Biochemist: The target is a glutaredoxin from Myxococcales: MSASIVVYRTRFCPYCIRANFLLKGKGVPFEEIDVSGDLERRAWLREATGQHTVPQIFINDRSIGGYSELSALDRSGQLDRLLAEEPQR

The starting nanobody, numbered sequentially along its chain, is: EVQLVESGGGLVQPGRSLTLSCAASGFTVEKWPMGWYRQAPGKQRELVAAILYGLIRYADSVKGRFTISRDNAKNSIYLQMNSLRPEDTALYYCARSLGFFNLGGLAVWGQGTQVTVSS

Modelled complex:
Amino acid sequence: MSASIVVYRTRFCPYCIRANFLLKGKGVPFEEIDVSGDLERRAWLREATGQHTVPQIFINDRSIGGYSELSALDRSGQLDRLLAEEPQR
Amino acid sequence: EVQLVESGGGLVQPGRSLTLSCAASGFTVEKWPMGWYRQAPGKQRELVAAILYGLIRYADSVKGRFTISRDNAKNSIYLQMNSLRPEDTALYYCARSLGFFNLGGLAVWGQGTQVTVSS
Repeated sequence: MSASIVVYRTRFCPYCIRANFLLKGKGVPFEEIDVSGDLERRAWLREATGQHTVPQIFINDRSIGGYSELSALDRSGQLDRLLAEEPQR
Repeated sequence: EVQLVESGGGLVQPGRSLTLSCAASGFTVEKWPMGWYRQAPGKQRELVAAILYGLIRYADSVKGRFTISRDNAKNSIYLQMNSLRPEDTALYYCARSLGFFNLGGLAVWGQGTQVTVSS
């Protein structure tokens, strides 16, 4: 079983595109949720993550932050380990 | 039952060091956003440091002086506080949150441990 991954994004978002390429390169399933023009969902996202930017990335229902954090986990090898672990119940 | 128990607070002179510990039970600290927060009298609670996997961040006021760490075998996180100043005086809390940047109200908190820096 792979980790649960959800990426909140908008249309025409360069860092969202980079996050997509990184995750596709890992060969794991992930969900993208487009919040363009969705003021309610964006307000919820800011409250849930503490940040108002996109992308916002959740792994196993925990917010890690955006592309910078995803990239840092990848560079350290920790993303590969996290993606290989089964989701915590 | 999820529990967080802080220890290591005390009275110290300016310029000295303290190490705070937070022992967790009921969940694995490695898998959750964890952090140290502090609240001085009459002030709002503020983030001191956060850790999630290999991601670490600090409040600007403590950067370079404080170090957060995690010992997965002991299911604990720590805060090494060096070069302590009177303005670091506060009740320090360990917390499990829902997000690495989330300071939110659904966090699980410990009871707090008092740090007092005074001559």

All structures and mutation effects here are computed predictions, not measurements.

How does L52D/G99M fare?

Structural biologist: It scores far below the starting sequence. In the nanobody, L52 of CDR2 rests against the target's strand residue I64, while G99 of CDR3 only grazes target S63. The mutant has no reliable pose. A carboxylate beside a hydrophobic isoleucine is plausibly costly, and methionine may not fit where glycine sits, but the two effects can't be separated.

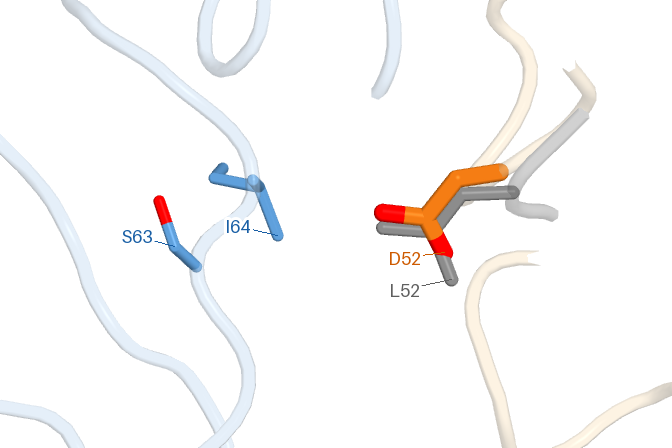
L52D laid onto the parent's pose near target S63 and I64, with the old side chain gray, the new one orange and target residues blue. Dashes in these pictures mark polar contacts in a single prediction; the text goes by what most predictions agree on, which may be fewer bonds.

Biochemist: What about Y53F/F100H?

Structural biologist: Predicted binding is far weaker. Y53 in CDR2 lies against the target's helix residue L82. F100 in CDR3 pairs its backbone with target S63 and leans on I64 and E69. The mutations remove a hydroxyl from one ring and make the other smaller and more polar. With the mutant's placement uncertain, I can't say which matters more.

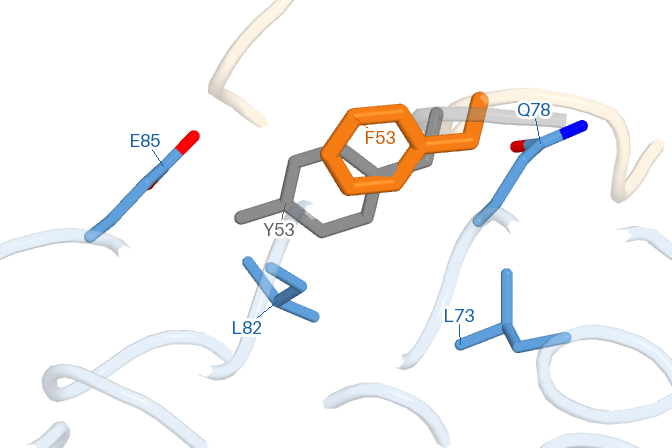
Y53F beside target L73, Q78, L82 and E85.

Biochemist: And W32Y/Y53L?

Structural biologist: That ranks far worse. W32 in CDR1 lies against R62 on the target's strand, and Y53 meets target L82. Both replacements are smaller, so they may cover less of the target, although no dependable complex emerges to check that against.

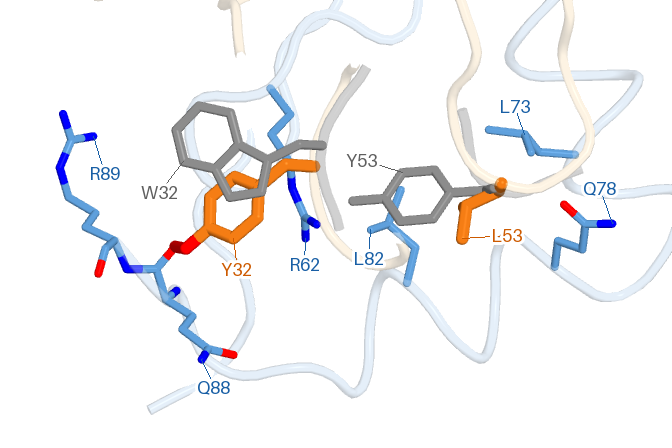
W32Y/Y53L with target R62, L73, Q78, L82 and Q88.

Biochemist: What does Y53F/F100M do?

Structural biologist: Predicted affinity falls sharply, and the binding mode is unresolved. Methionine keeps position 100 hydrophobic but gives up the ring beside target I64 and E69. Both mutants at 100 so far also carry Y53F, so the missing hydroxyl could contribute to both losses.

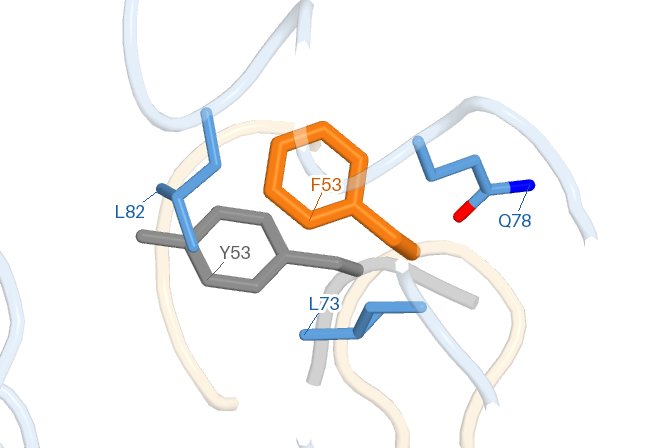
Y53F among target L73, Q78 and L82.

Biochemist: How about Y53M alone?

Structural biologist: It is predicted to bind far worse. A flexible thioether replaces the aromatic ring next to target L82, and the nanobody can no longer be placed with confidence. Because this is a single mutation, I can infer that the starting sequence relies on its tyrosine there.

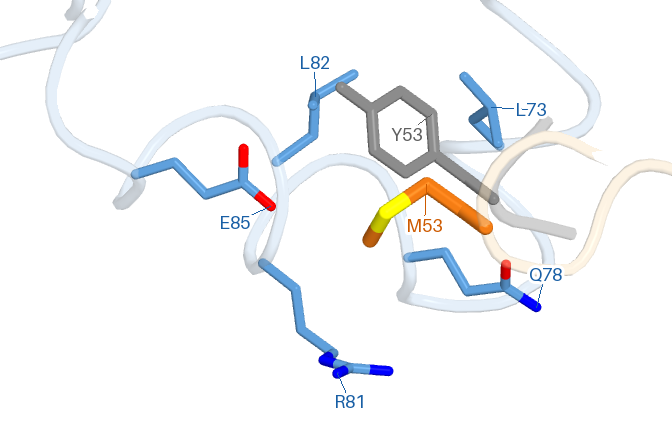
Y53M with target L73, Q78, R81, L82 and E85.

Biochemist: What happens with F101Q/N102M?

Structural biologist: It scores below the parent sequence. In CDR3, F101 contacts target Q51, G65 and E69, while N102 hydrogen-bonds to the target backbone at A48 and T49, the end of a helix. Losing the aromatic surface or the asparagine amide could each hurt, but the mutant's pose is too uncertain to tell.

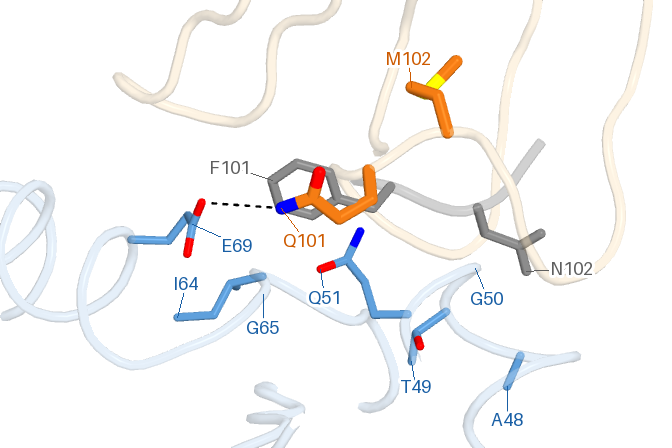
F101Q/N102M near target A48, T49, Q51, G65 and E69.

Biochemist: And Y53I/F101H?

Structural biologist: It ranks far worse, again without a trustworthy pose. A branched aliphatic side chain replaces the tyrosine by target L82, and a more polar ring replaces the phenylalanine by target Q51, G65 and E69. Given Y53M, losing the tyrosine may be enough to explain it.

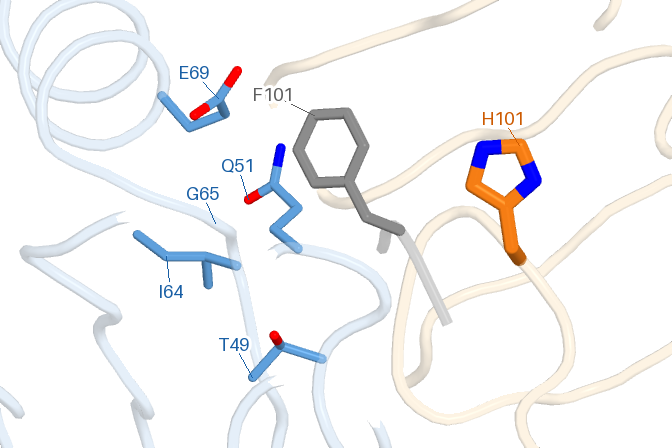
F101H laid onto the parent's pose, with target T49, Q51, I64, G65 and E69.

Biochemist: What comes of P33W/G54H?

Structural biologist: Predicted binding is much weaker. P33 in CDR1 sits against target R62, and the backbone of G54 in CDR2 hydrogen-bonds to target Q78. Much larger residues could crowd these spots or reshape the loops, since proline and glycine both have unusual backbone preferences. That remains a guess, as the mutant settles into no convincing arrangement.

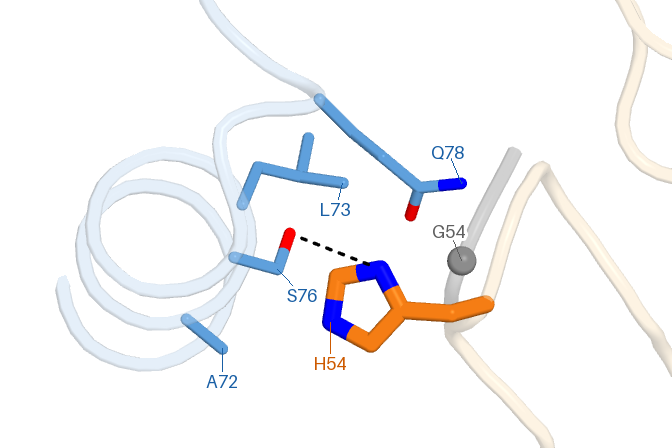
G54H beside target A72, L73, S76 and Q78.

Biochemist: How does G105Y fare?

Structural biologist: It scores above the starting sequence and becomes the parent sequence. G105 in CDR3 has no consistent contact with the target, whereas tyrosine reaches E47 and A48 on a target helix. The nanobody's N102 loses its hydrogen bonds to target A48 and T49, so the added packing apparently outweighs that cost.

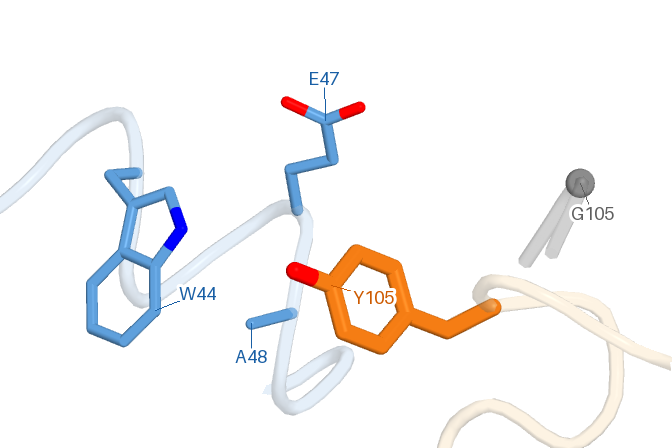
G105Y near target W44, E47 and A48, with the old binder laid onto the new pose.

Biochemist: What about K31S/L98K?

Structural biologist: Predicted affinity rises, and both mutations carry forward. In the parent sequence, K31 of CDR1 forms a salt bridge with target E85. Serine trades that for hydrogen bonds to target R62 and E85, keeping the backbone bond to R62. In CDR3, K98 pairs with the backbone of target S63 just as leucine does.

Elsewhere, the nanobody's Y53 switches its hydrogen bond from target E85 to the backbone of L82, and Y105 loses touch with target E47. The serine's polar contacts may explain the gain, but neither mutation is isolated.

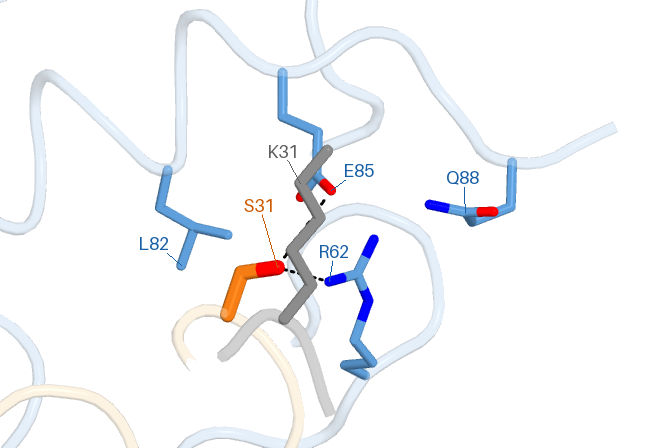
K31S with target R62, L82, E85 and Q88.

Biochemist: What does Y53M/G99A do?

Structural biologist: It ranks better and is the new parent sequence. M53 nestles against target L73, Q78, R81 and L82 as the tyrosine does, though without the hydrogen bond to L82. A99 brushes target A48 and T49 as well as S63, and the nanobody's F100 slips away from target E69.

Y53M alone scores far below the starting sequence, so context matters. Alanine may steady CDR3, or the mutations already adopted may make the tyrosine dispensable. The contacts don't settle it.

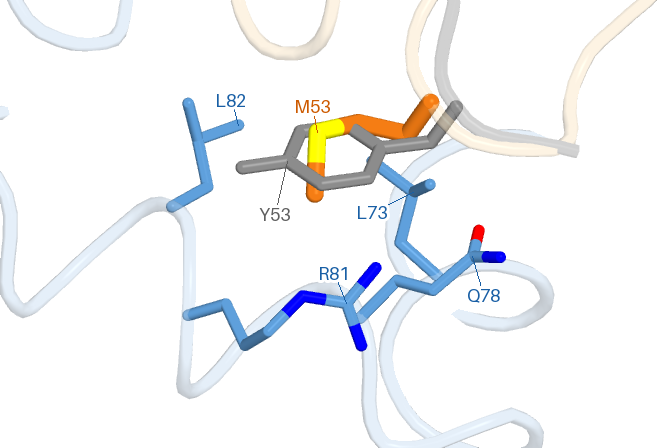
Y53M among target L73, Q78, R81 and L82.

Biochemist: And M53L/F100Q?

Structural biologist: This mutant is predicted to bind far worse. L53 still meets target L73, Q78 and L82 but no longer reaches R81. Q100 keeps the backbone bond to target S63 and the contact with I64. So few contacts change that chemistry may be the cause: a polar amide now lies against isoleucine, and branched leucine may fit less well than methionine.

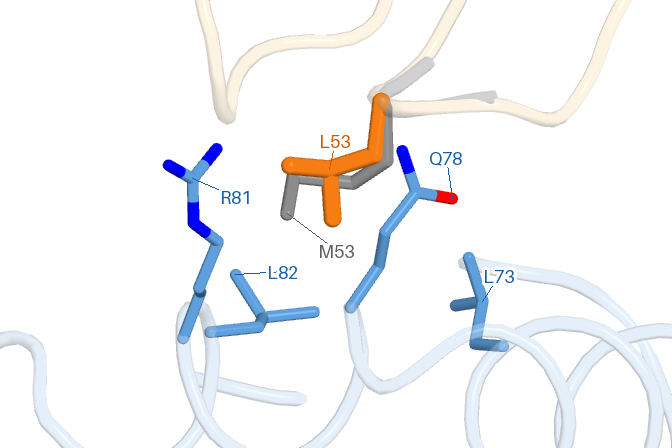
M53L among target L73, Q78, R81 and L82.

Biochemist: How about F101M/Y105V?

Structural biologist: Predicted binding is weaker. M101 retains target Q51 and E69 but loses G65, and V105 still touches target A48. The nanobody's N102 loses the hydrogen bond it makes in this parent sequence to the backbone of target E47. New contacts from F100 to target E69 and from N102 to target G50 evidently don't compensate. Both side chains shrink, so reduced coverage may contribute.

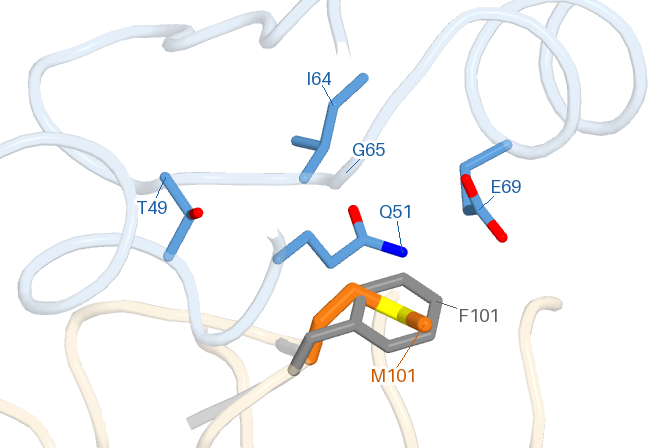
F101M near target T49, Q51, I64, G65 and E69.

Biochemist: What happens with K98Y?

Structural biologist: It scores about level with the parent sequence, so K98 stays. Tyrosine adds packing against the target's loop residue D61 and preserves the backbone bond to S63. Leucine, lysine and tyrosine all make that bond, which suggests that this position works mainly through its backbone.

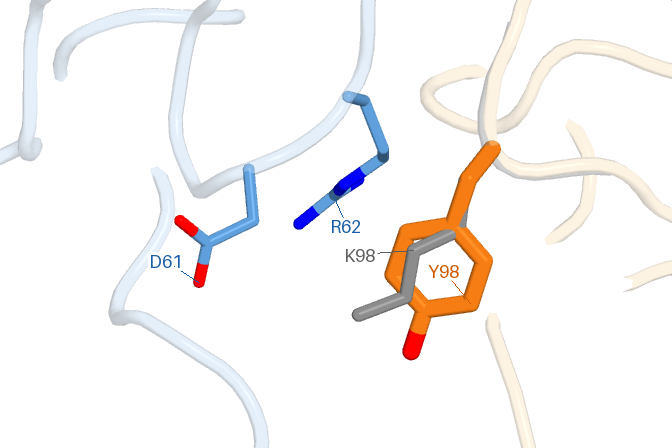
K98Y beside target D61 and R62.

Biochemist: And F101Y?

Structural biologist: Predicted affinity is essentially unchanged, and F101 is retained. The ring still lies against target Q51, G65 and E69, and the hydroxyl adds a hydrogen bond to E69. That bond may only repay the cost of taking both groups away from water.

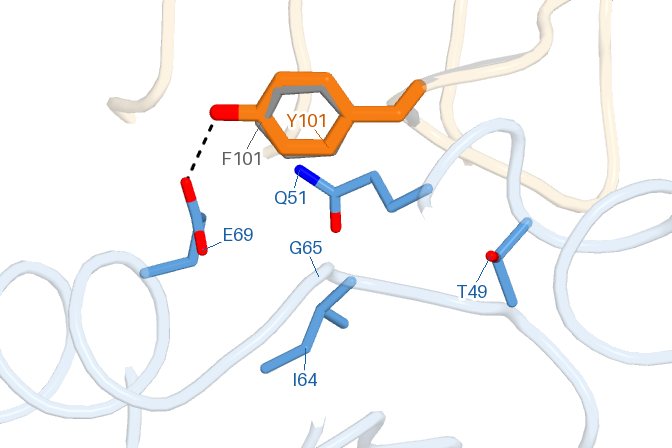
F101Y with target T49, Q51, I64, G65 and E69.

Biochemist: What about K98D/N102L?

Structural biologist: It ranks far worse. D98 keeps the backbone pairing with target S63 but brings a negative charge near target D61, which may repel it. L102 rests on target T49 and gives up the asparagine's hydrogen bond to the backbone of E47. Either mutation, or both, could be responsible.

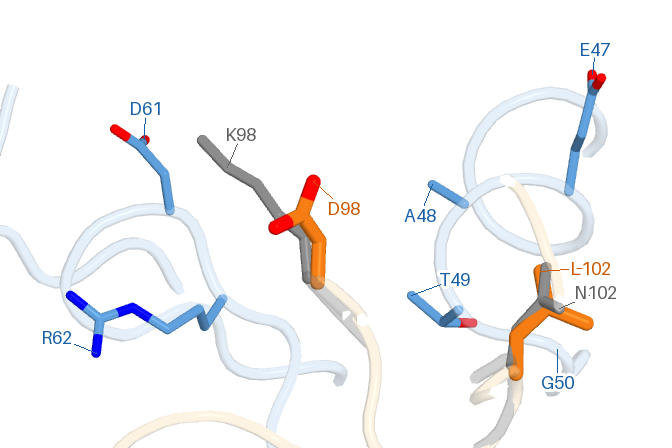
K98D/N102L with target E47, A48, T49, G50, D61 and R62.

Biochemist: How does L52W/L55N fare?

Structural biologist: It scores far below the parent sequence. W52 spreads across target R62, S63 and I64, where leucine meets only I64. Also in CDR2, L55 lies against the target helix at E69 and L73, whereas asparagine merely skims A72 and L73. The nanobody's M53 loses target R81, and its F100 loses target I64. Tryptophan may be displacing its neighbours while asparagine gives up hydrophobic packing.

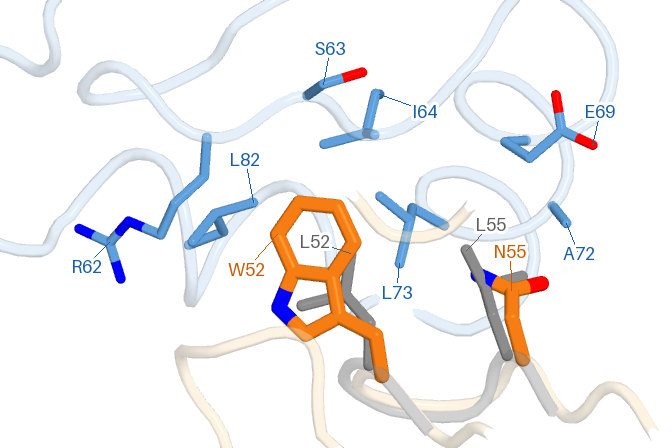
L52W/L55N near target R62, S63, I64, E69, A72 and L73.

Biochemist: What comes of E30Y/W32L?

Structural biologist: Predicted affinity falls. In this parent sequence, E30 of CDR1 forms a salt bridge with target R81, which tyrosine replaces with simple packing. L32 still meets target R62 and also reaches Q88. The nanobody's T28 and S31 gain hydrogen bonds to target Q88, while M53 loses target R81. I infer that the additions around Q88 are worth less than what is surrendered: the charge pair, the broad indole and some methionine packing.

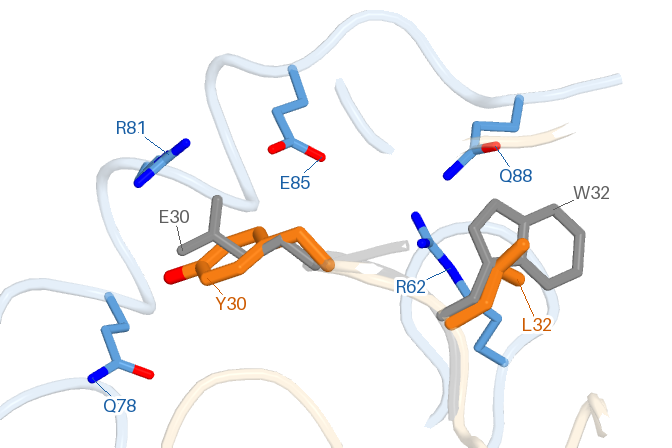
E30Y/W32L with target R62, Q78, R81, E85 and Q88.

Biochemist: And F101L?

Structural biologist: It ranks about the same, and the parent sequence stands. Leucine keeps the contacts with target Q51, G65 and E69. Nearby, the nanobody's F100 regains target E69, and N102 settles against target T49 and G50. An aromatic ring therefore seems unnecessary at 101 in this background.

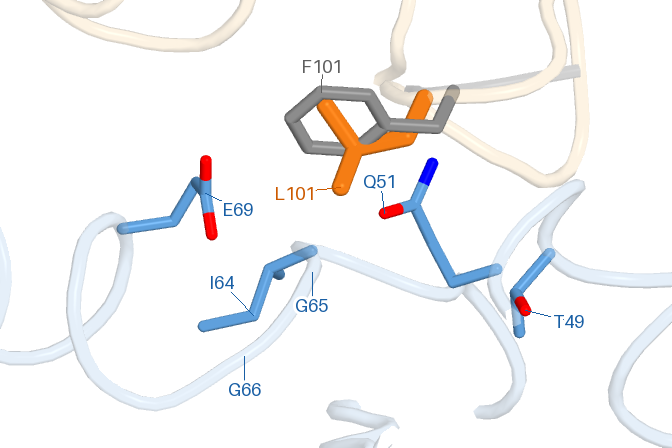
F101L near target T49, Q51, I64, G65, G66 and E69.

Biochemist: Which sequence ranks best overall?

Structural biologist: The one carrying K31S/Y53M/L98K/G99A/G105Y. It scores far above the starting sequence, and its interface is predicted with confidence: EVQLVESGGGLVQPGRSLTLSCAASGFTVESWPMGWYRQAPGKQRELVAAILMGLIRYADSVKGRFTISRDNAKNSIYLQMNSLRPEDTALYYCARSKAFFNLGYLAVWGQGTQVTVSS

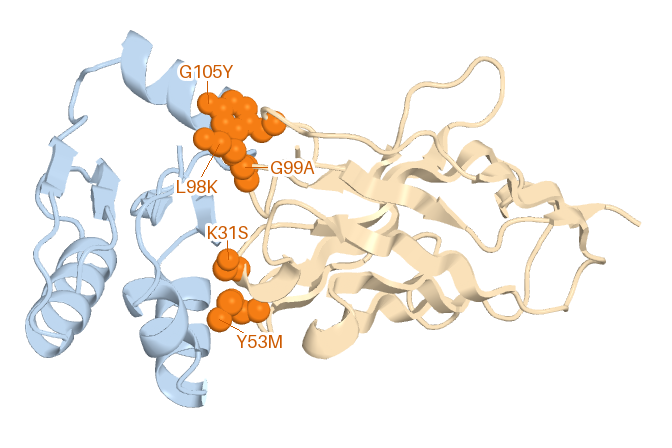
The whole final complex, with the target pale blue, the binder pale orange and side chains that differ from the start as orange spheres.

Biochemist: So what does this target want from a binder?

Structural biologist: The predictions favor a binder centred on the target strand from R62 to G65. Binder positions 98 and 100 pair their backbones with target S63, the hydrophobic L52 and F100 cover target I64, and W32 and P33 lie against target R62. A small polar S31 links target R62 and E85.

On the helical surface from target E69 to L82, they favor leucine at binder position 55, glycine at 54, and an acidic residue at 30 facing target R81. Methionine suits 53, but only in the company of the other adopted mutations. On the other side, tyrosine at 105 reaches target A48 and is the only gain traced to a single mutation. Next to it, the favored design has a small alanine at 99 and an asparagine at 102 that bonds to the target backbone.

There is latitude at 98, where lysine and tyrosine score alike, and at 101, which accepts phenylalanine, tyrosine or leucine. The predictions disfavor polar replacements at 52, 55 and 100, aspartate at 98, bulky residues at 33, 52, 54 and 99, smaller ones at 32, and hydrophobic ones at 102. Those warnings come from paired mutations, so each is tentative on its own.